Engineer: The target is serine acetyltransferase from Campylobacter hyointestinalis, and the binder is a 91-residue helical minibinder.

Target sequence: MYDNGGGVVFHHSGVCITTNTVIEKGVHIYRNVTFGAKNGKAPYIKQGAKIASHSIVLGGVIIGEHSIVAPGSVVINDVPDGKVVAGIPAKILCDVTEINYCF

Starting binder: DLKDVKKTIKDKYNNMNGKNLENYLQDVMEDWDDFMEDMMETAATTTTTTSTTPKTVKKFAKKMKKQMKKFFKKEMKKQMKQMKKILKKLS

Predicted structure:
């Protein structure tokens, strides 16, 4: 059972959310995203984060403000604010504010 | 923690097999294309200077989009290889 919390955008169906998951305003969650529990802890998704399709976010993970999780990523560690992460397990690729300088 | 990753993937994709795996990987690759387009739009917005639209700035932005696309494609390929490895072990 989950609660949108107001101001959260679910772009498609197929999102699985465990109880106690916190999703702040402005978060975009795409299709087939799963929020899991680990050791009774739920994920915490801070304001403005974007979680792309097919991603899995394990319990106890904090997704920082305005961070972006690339499609199909599996996030097992906290994501600092304003980071782009990808992979299995997810790793930091670059700062969102510095995308034009990372390439 | 890696054990938890595999268990979570197994629970989510418990009926994955060769053909279903190929379809899943292709779907993720297509979503990576959309993701890269969104990132390029974000980068284009942040590359705007104080001037309105000099032609030199447009050429620079196009070069940056190409380099960004190449970088994310490399990361996508690494991720798909890892996912394929994990999902094959679960089927």
């Amino acid at each position: 059972m989950y609660d949108n919390g107001g101001g959260v955008v679910f772009h498609h169906s197929g999102v699985c959310i465990t109880t106690n998951t916190v999703i702040e305003k402005g978060v975009h969650i795409y299709r087939n995203v799963t929020f899991g529990a680990k050791n009774g802890k739920a994920p915490y998704i801070k304001q403005g984060a974007k979680i792309a399709s097919h991603s899995i976010v394990l319990g106890g993970v904090i997704i920082g403000e305005h961070s972006i999780v690339a499609p199909g990523s599996v996030v097992i560690n906290d994501v600092p604010d304003g980071k782009v992460v990808a992979g299995i397990p997810a790793k930091i690729l670059c700062d969102v504010t510095e995308i034009n300088y990372c390439f | 923690d890696l054990k938890d990753v595999k268990k979570t993937i197994k629970d989510k994709y418990n009926n994955m097999n060769g053909k279903n795996l190929e379809n899943y990987l292709q779907d993720v690759m297509e979503d990576w294309d959309d993701f890269m387009e969104d990132m390029m739009e974000t980068a284009a917005t942040t590359t705007t200077t104080t001037s309105t639209t000099p032609k030199t700035v447009k050429k620079f932005a196009k070069k940056m989009k190409k380099q960004m696309k190449k970088f994310f494609k490399k990361e996508m390929k690494k991720q798909m290889k890892q996912m394929k490895k994990i999902l094959k072990k679960l089927s």

What does the site look like?

Analyst: It spans mostly loops, with hydrophobic patches around target V74, I88 and I99/F103 and a polar cluster at R31, N32 and H54. Binder helix 1 lies over V74, helix 2 runs from the polar cluster to I99, and helix 3 covers F103 and I88. All structures and binding outcomes here are computed, with none measured. Each design is compared with its parent, the best design so far.

Engineer: What does the replacement V5Q in helix 1 do?

Analyst: Computed binding goes down. Binder V5 rests against target V74 and I76, and with glutamine no reliable bound arrangement emerges. A polar amide probably suits this greasy patch less than valine does.

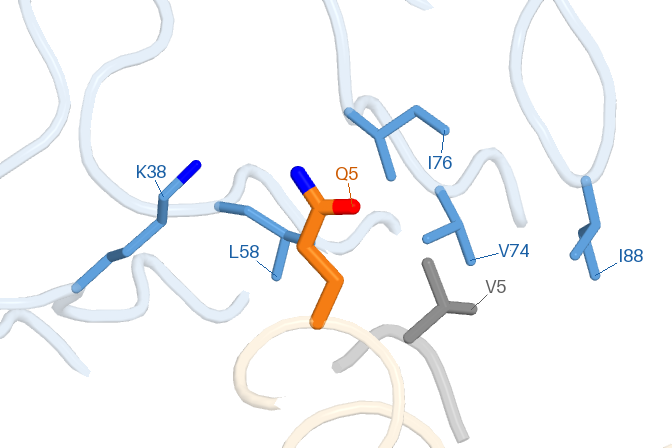
V5Q near target V74 and I76, with the old side chain gray, the new one orange and target residues blue. Dashes in these pictures mark polar contacts in a single prediction; the discussion ignores those that don't recur across predictions.

Engineer: And D38R/F71L/Q82E?

Analyst: It underperforms in silico, and its placement is uncertain. In the parent, binder D38 grazes target Y30, F71 lies against L93 and F103, and Q82 meets I88. The lost aromatic ring or either charge change could be responsible.

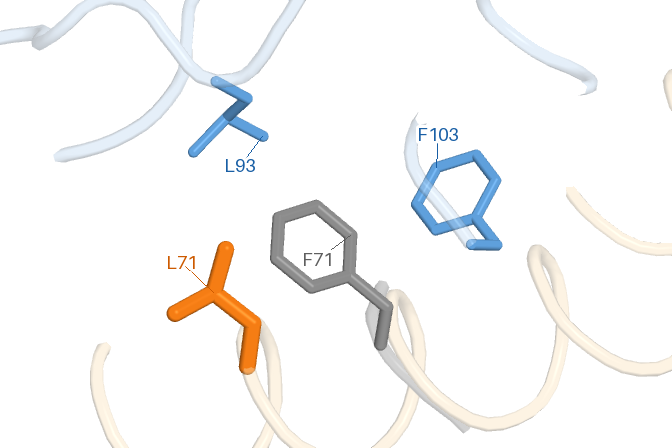
F71L overlaid on the parent's pose, beside target L93 and F103.

Engineer: How does D1E/Y13F/Y24K fare?

Analyst: It scores far below the parent, with no dependable pose. Binder D1 only brushes target K38 and I76, whereas Y13 hydrogen-bonds to N32 and Y24 leans on H54. Phenylalanine lacks the hydroxyl, and lysine trades a ring for a charge. The tyrosines are plausible causes, though this design cannot separate the replacements.

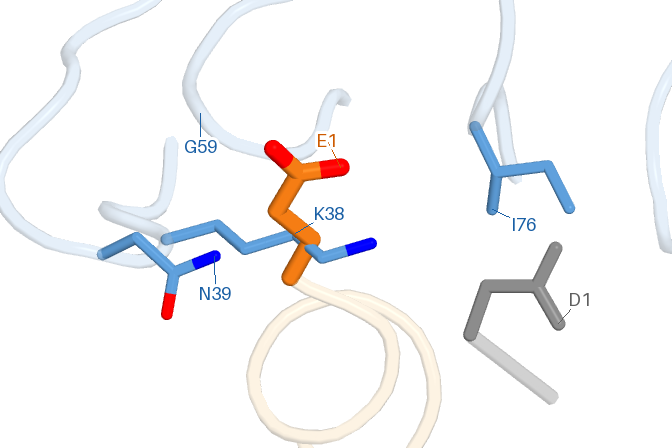
D1E overlaid on the parent's pose, near target K38 and I76.

Engineer: What about M83F in helix 3?

Analyst: It is expected to hurt. Binder M83 sits against target I88, and the variant cannot be placed with confidence. A rigid ring may not fit where flexible methionine does, even though both are hydrophobic.

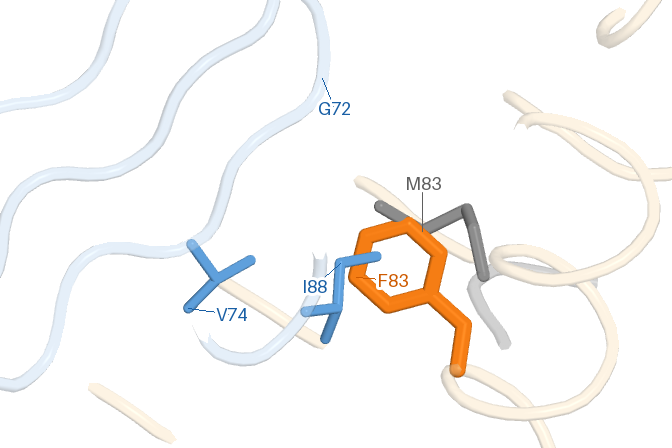
M83F with target G72, V74 and I88.

Engineer: And A43G in helix 2?

Analyst: This is predicted to destabilize the complex, leaving no clear pose. Binder A43 touches target I99. Glycine removes the methyl group and loosens helices, and either effect could matter.

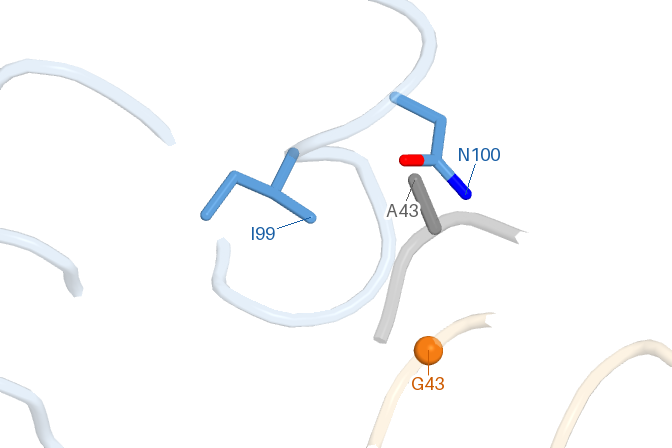
A43G beside target I99 and N100.

Engineer: What happens with Y24E?

Analyst: Computed binding drops, and the bound geometry becomes uncertain. Binder Y24 lies against target H54, and glutamate probably cannot replace the broad surface that a ring offers histidine. That also fits the earlier design containing Y24K.

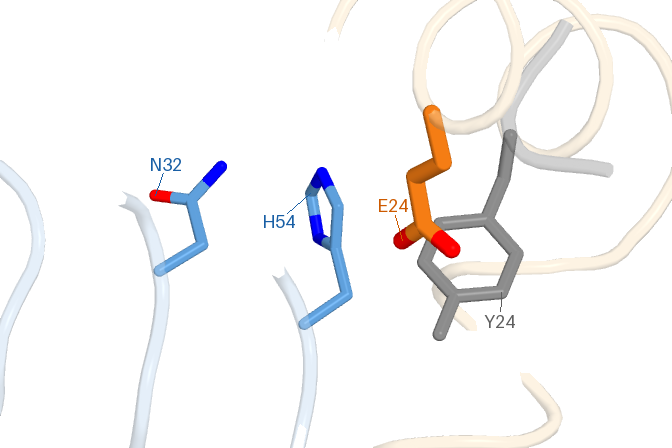
Y24E near target N32 and H54.

Engineer: How about I9L/D27P/E75D?

Analyst: It scores about level with the parent, which is retained. Binder L9 keeps target V74 and adds I56. P27 loses the salt bridge to R31 and bonds to H54 through its own backbone, while D75 lets go of L93. The pose shifts, giving binder K12 new hydrogen bonds to the target backbone but breaking the salt bridge from binder D4 to target K38. Gains and losses may cancel.

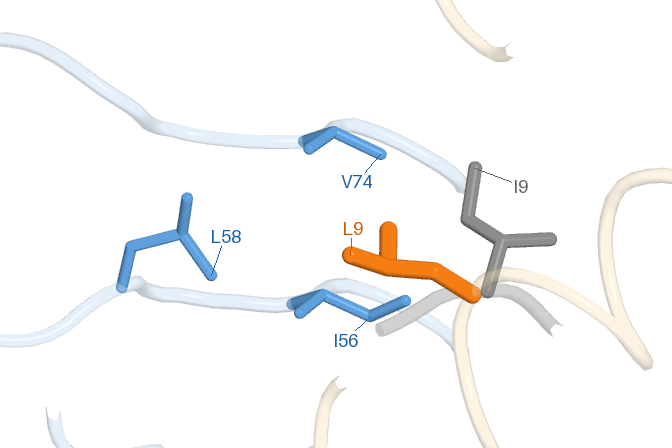
I9L among target I56, L58 and V74.

Engineer: What does Y13Q do, in the loop after helix 1?

Analyst: It underperforms in silico, without a trustworthy pose. Binder Y13 hydrogen-bonds to target N32. Glutamine can form such bonds too, so tyrosine's reach or rigidity may be what counts.

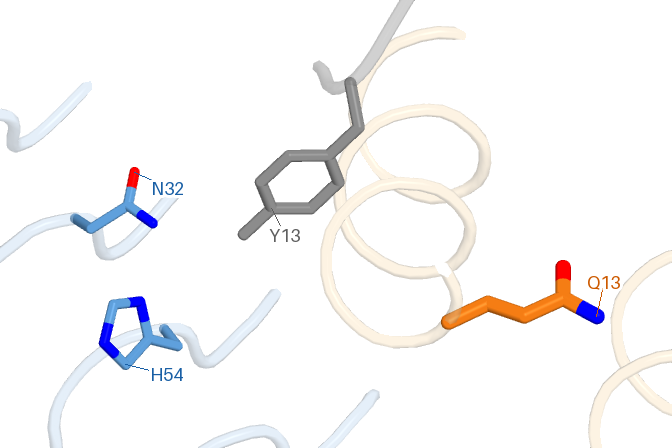
Y13Q overlaid on the parent's pose, with target N32 and H54.

Engineer: And T46L in helix 2?

Analyst: Computed binding goes up, and this design becomes the parent. Binder T46 hardly reaches target N100, while leucine settles against both T97 and N100. The longer side chain probably fills space at the interface edge, and leucine also suits a helix better.

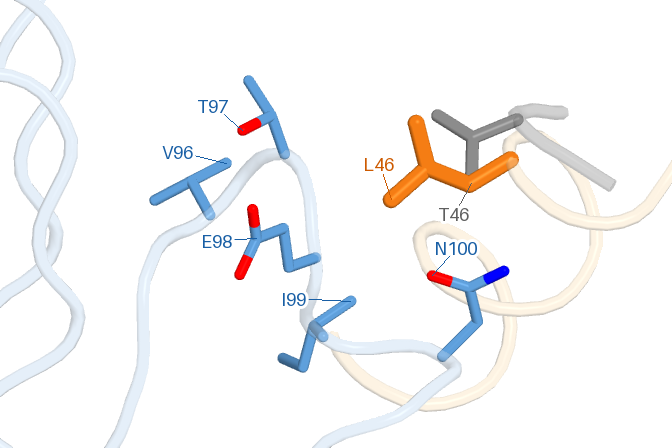
T46L beside target T97, I99 and N100.

Engineer: What about F72L in helix 3?

Analyst: It scores far below the new parent. Binder F72 presses against target L93 and F103, whereas leucine only skims P71 in a shifted pose. Binder D4 also loses target K38, and V5 loses V74 and I76. In this parent, the ring may help hold the whole binder in register.

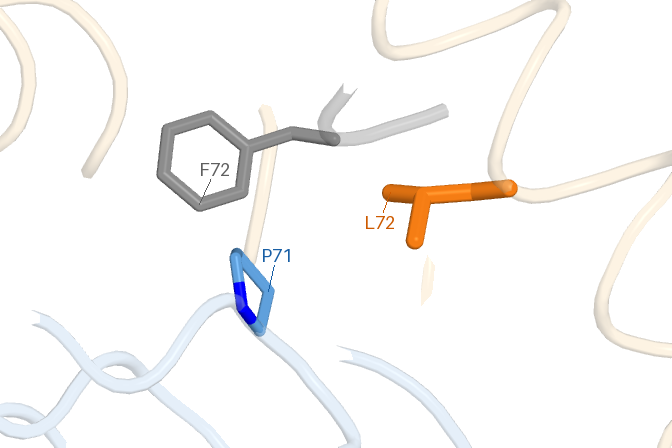
F72L near target P71, with the old binder overlaid on the new pose.

Engineer: And Q82N, further along that helix?

Analyst: Computed binding falls sharply. Binder N82 keeps glutamine's contact with target I88 and even adds a hydrogen bond to its backbone, so local contacts do not explain the fall. However, the pose shifts, and binder D4 and V5 again lose their original partners. The shorter side chain may fit at the expense of helix 1.

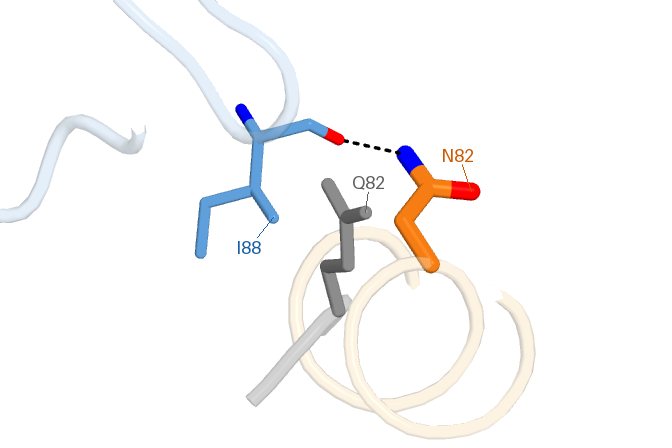
Q82N beside target I88, with the old binder overlaid on the new pose.

Engineer: What does A44V in helix 2 do?

Analyst: It outperforms the parent in silico and is carried forward with T46L. Neither alanine nor valine makes steady contact with the target, so contacts offer no explanation. An effect within the binder is possible.

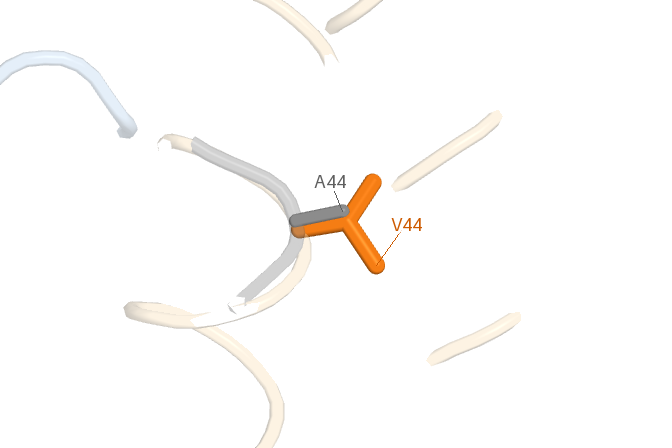
A44V, with no target residue close enough to be drawn.

Engineer: How does D1S/F72L/Q79T compare?

Analyst: It is expected to hurt badly. Binder S1 loses target I76, and L72 loses L93 and F103. Binder Q79 hydrogen-bonds to the backbone of target P71, G72 and G87, while threonine retains only packing against I88. The pose also moves, and the damage cannot be assigned to one replacement.

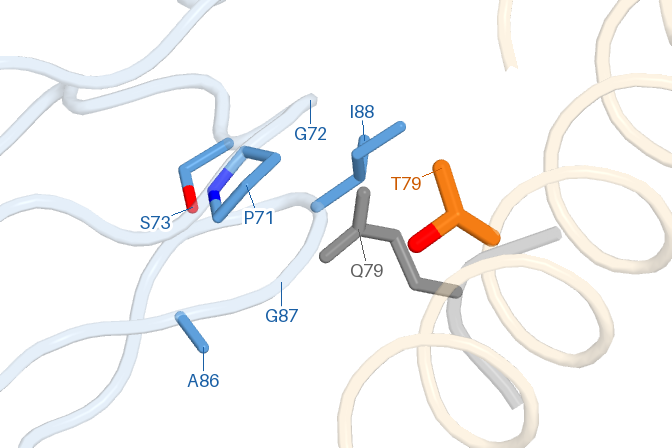
Q79T with target P71, G72, G87 and I88.

Engineer: And Q67K in helix 3?

Analyst: Computed binding is essentially unchanged, so the parent stays. Binder Q67 only brushes target F103 in this parent. Lysine lies against the ring, perhaps using its long hydrocarbon stem, but the closer contact brings no evident benefit.

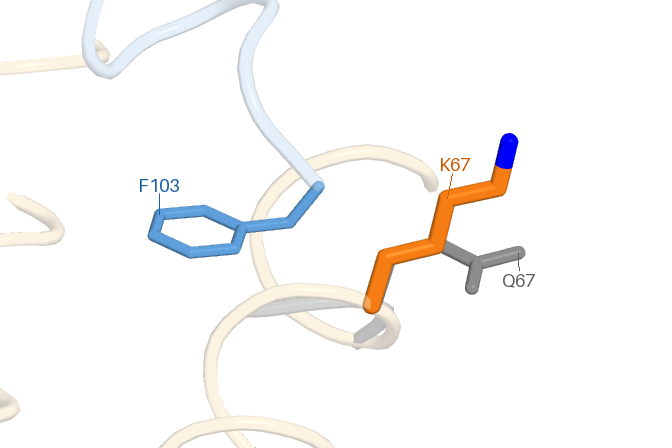
Q67K beside target F103.

Engineer: What about Y13K/V28I/M64S?

Analyst: It scores below the parent. Binder K13 loses the hydrogen bond to target N32, I28 preserves packing against H54, and S64 retains little of methionine's contact with N100. Given Y13Q, losing tyrosine is a reasonable suspect, though it is not isolated here.

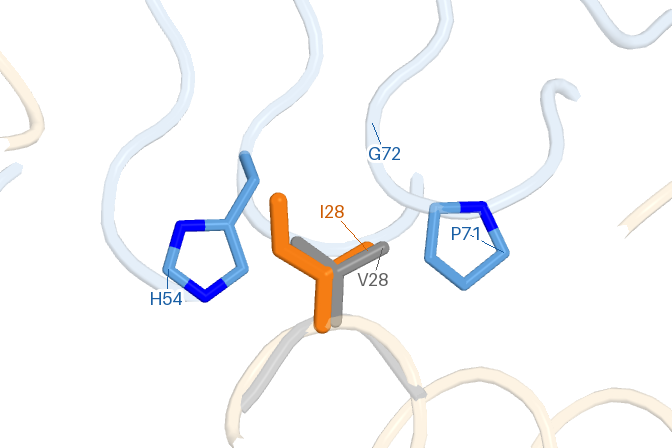
V28I near target H54, P71 and G72.

Engineer: And L2Y/I9M/K12E, all in helix 1?

Analyst: The combination is predicted to destabilize the complex greatly. Binder Y2 gains a hydrogen bond to target K38 where leucine had no steady contact, but M9 loosens against V74. Binder K12 hydrogen-bonds to target T34 and the N32 backbone; glutamate loses these and bonds to H54 instead. The bond from binder Y13 to N32 disappears too. Glutamate cannot donate hydrogen bonds as lysine does, which may contribute.

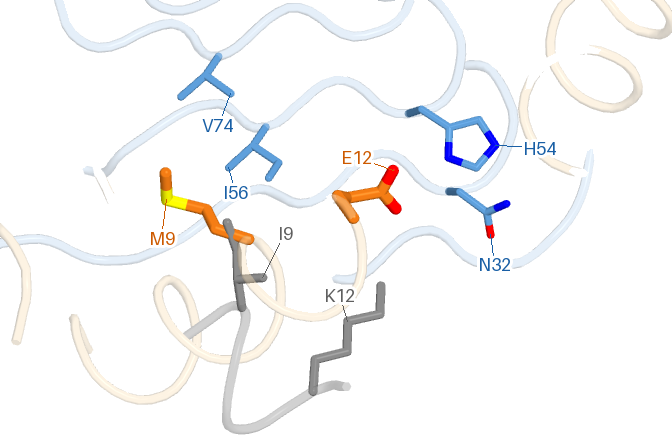
K12E and I9M near target N32, H54, I56 and V74, with the old binder overlaid on the new pose.

Engineer: What does Q79T do alone?

Analyst: Computed binding goes down. Binder T79 still touches target G72 and I88, but the hydrogen bonds to the backbone of P71, G72 and G87 vanish. Threonine is probably too short to bridge these loops as glutamine's amide does.

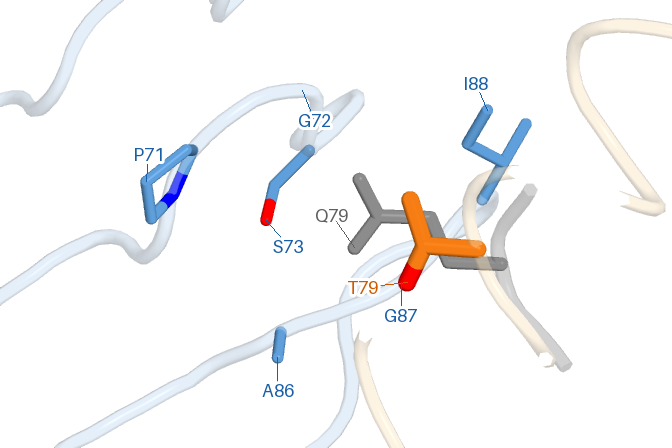
Q79T among target P71, G72, G87 and I88.

Engineer: How about T8A/L21I/M64I?

Analyst: It scores above the parent and takes its place. Binder A8 keeps target I56 but loses L58, position 21 has no steady target contact before or after, and I64 touches N100 less than methionine does. Elsewhere, binder V5 gains target P89. These contacts hardly explain the improvement. Alanine's preference for helices may help, but no single replacement can be credited.

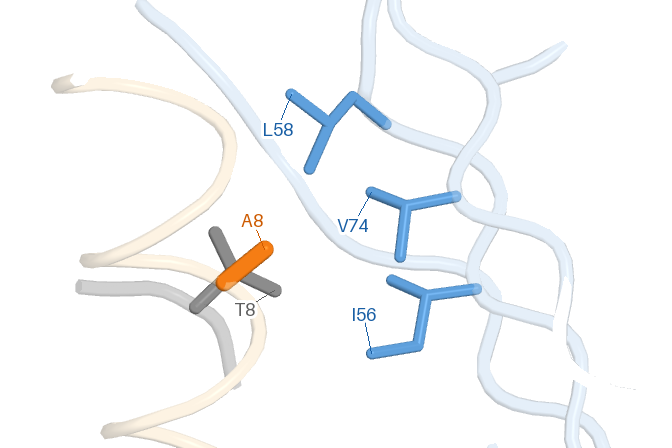
T8A near target I56, L58 and V74.

Engineer: And F72L on this parent?

Analyst: Computed binding stays about the same, and F72 is retained. Leucine only grazes target L93 and F103, where phenylalanine packs, and binder M39 loses target I99. The replacement that was so costly earlier now comes without a shift in pose, suggesting that the need for this ring depends on the rest of the binder.

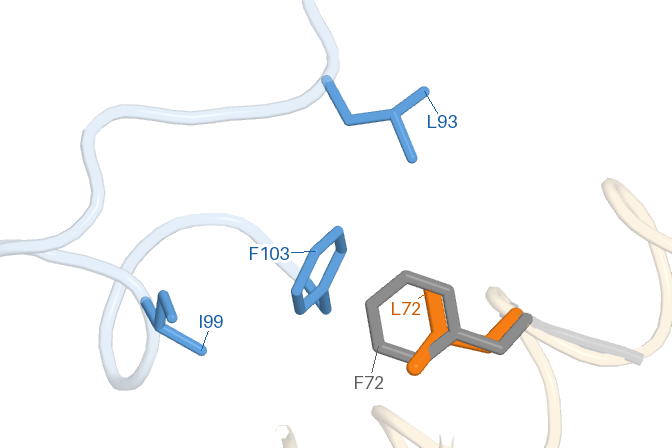
F72L with target L93, I99 and F103.

Engineer: Which design is best overall?

Analyst: The one carrying T8A/L21I/A44V/T46L/M64I. It scores far above the start, and its interface is predicted with confidence.

Final binder: DLKDVKKAIKDKYNNMNGKNIENYLQDVMEDWDDFMEDMMETAVTLTTTTSTTPKTVKKFAKKIKKQMKKFFKKEMKKQMKQMKKILKKLS

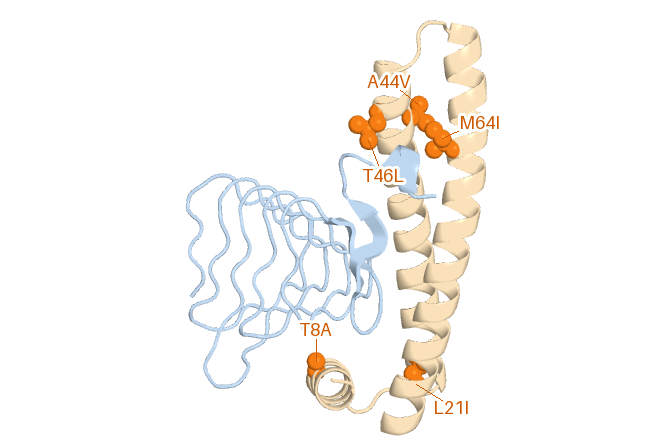
The whole final complex, with the target pale blue, the binder pale orange and side chains that differ from the start as orange spheres.

Engineer: What does this target want from a binder?

Analyst: The predictions favor polar side chains with enough reach: binder Q79 for the backbone of target P71, G72 and G87, and Y13 for N32. Binder K12 bonds beside Y13, while D4 pairs with target K38, and D27 and D31 with R31, although no design isolates their contributions.

Around these, the predictions favor well-fitted packing: binder valine at 5 against target V74 and I76, an aromatic ring at 24 against H54, alanine at 43 against I99, leucine at 46 against T97 and N100, and Q82 and flexible M83 against I88. Binder W32 and F35 cover target A70 and P71, and F71 and F72 cover L93 and F103, with F72's importance varying by parent.

They disfavor a polar residue at binder position 5, losing either tyrosine, glycine at 43, shorter side chains at 79 or 82, and a bulky ring at 83. They also caution against trusting a new local hydrogen bond when contacts elsewhere come apart.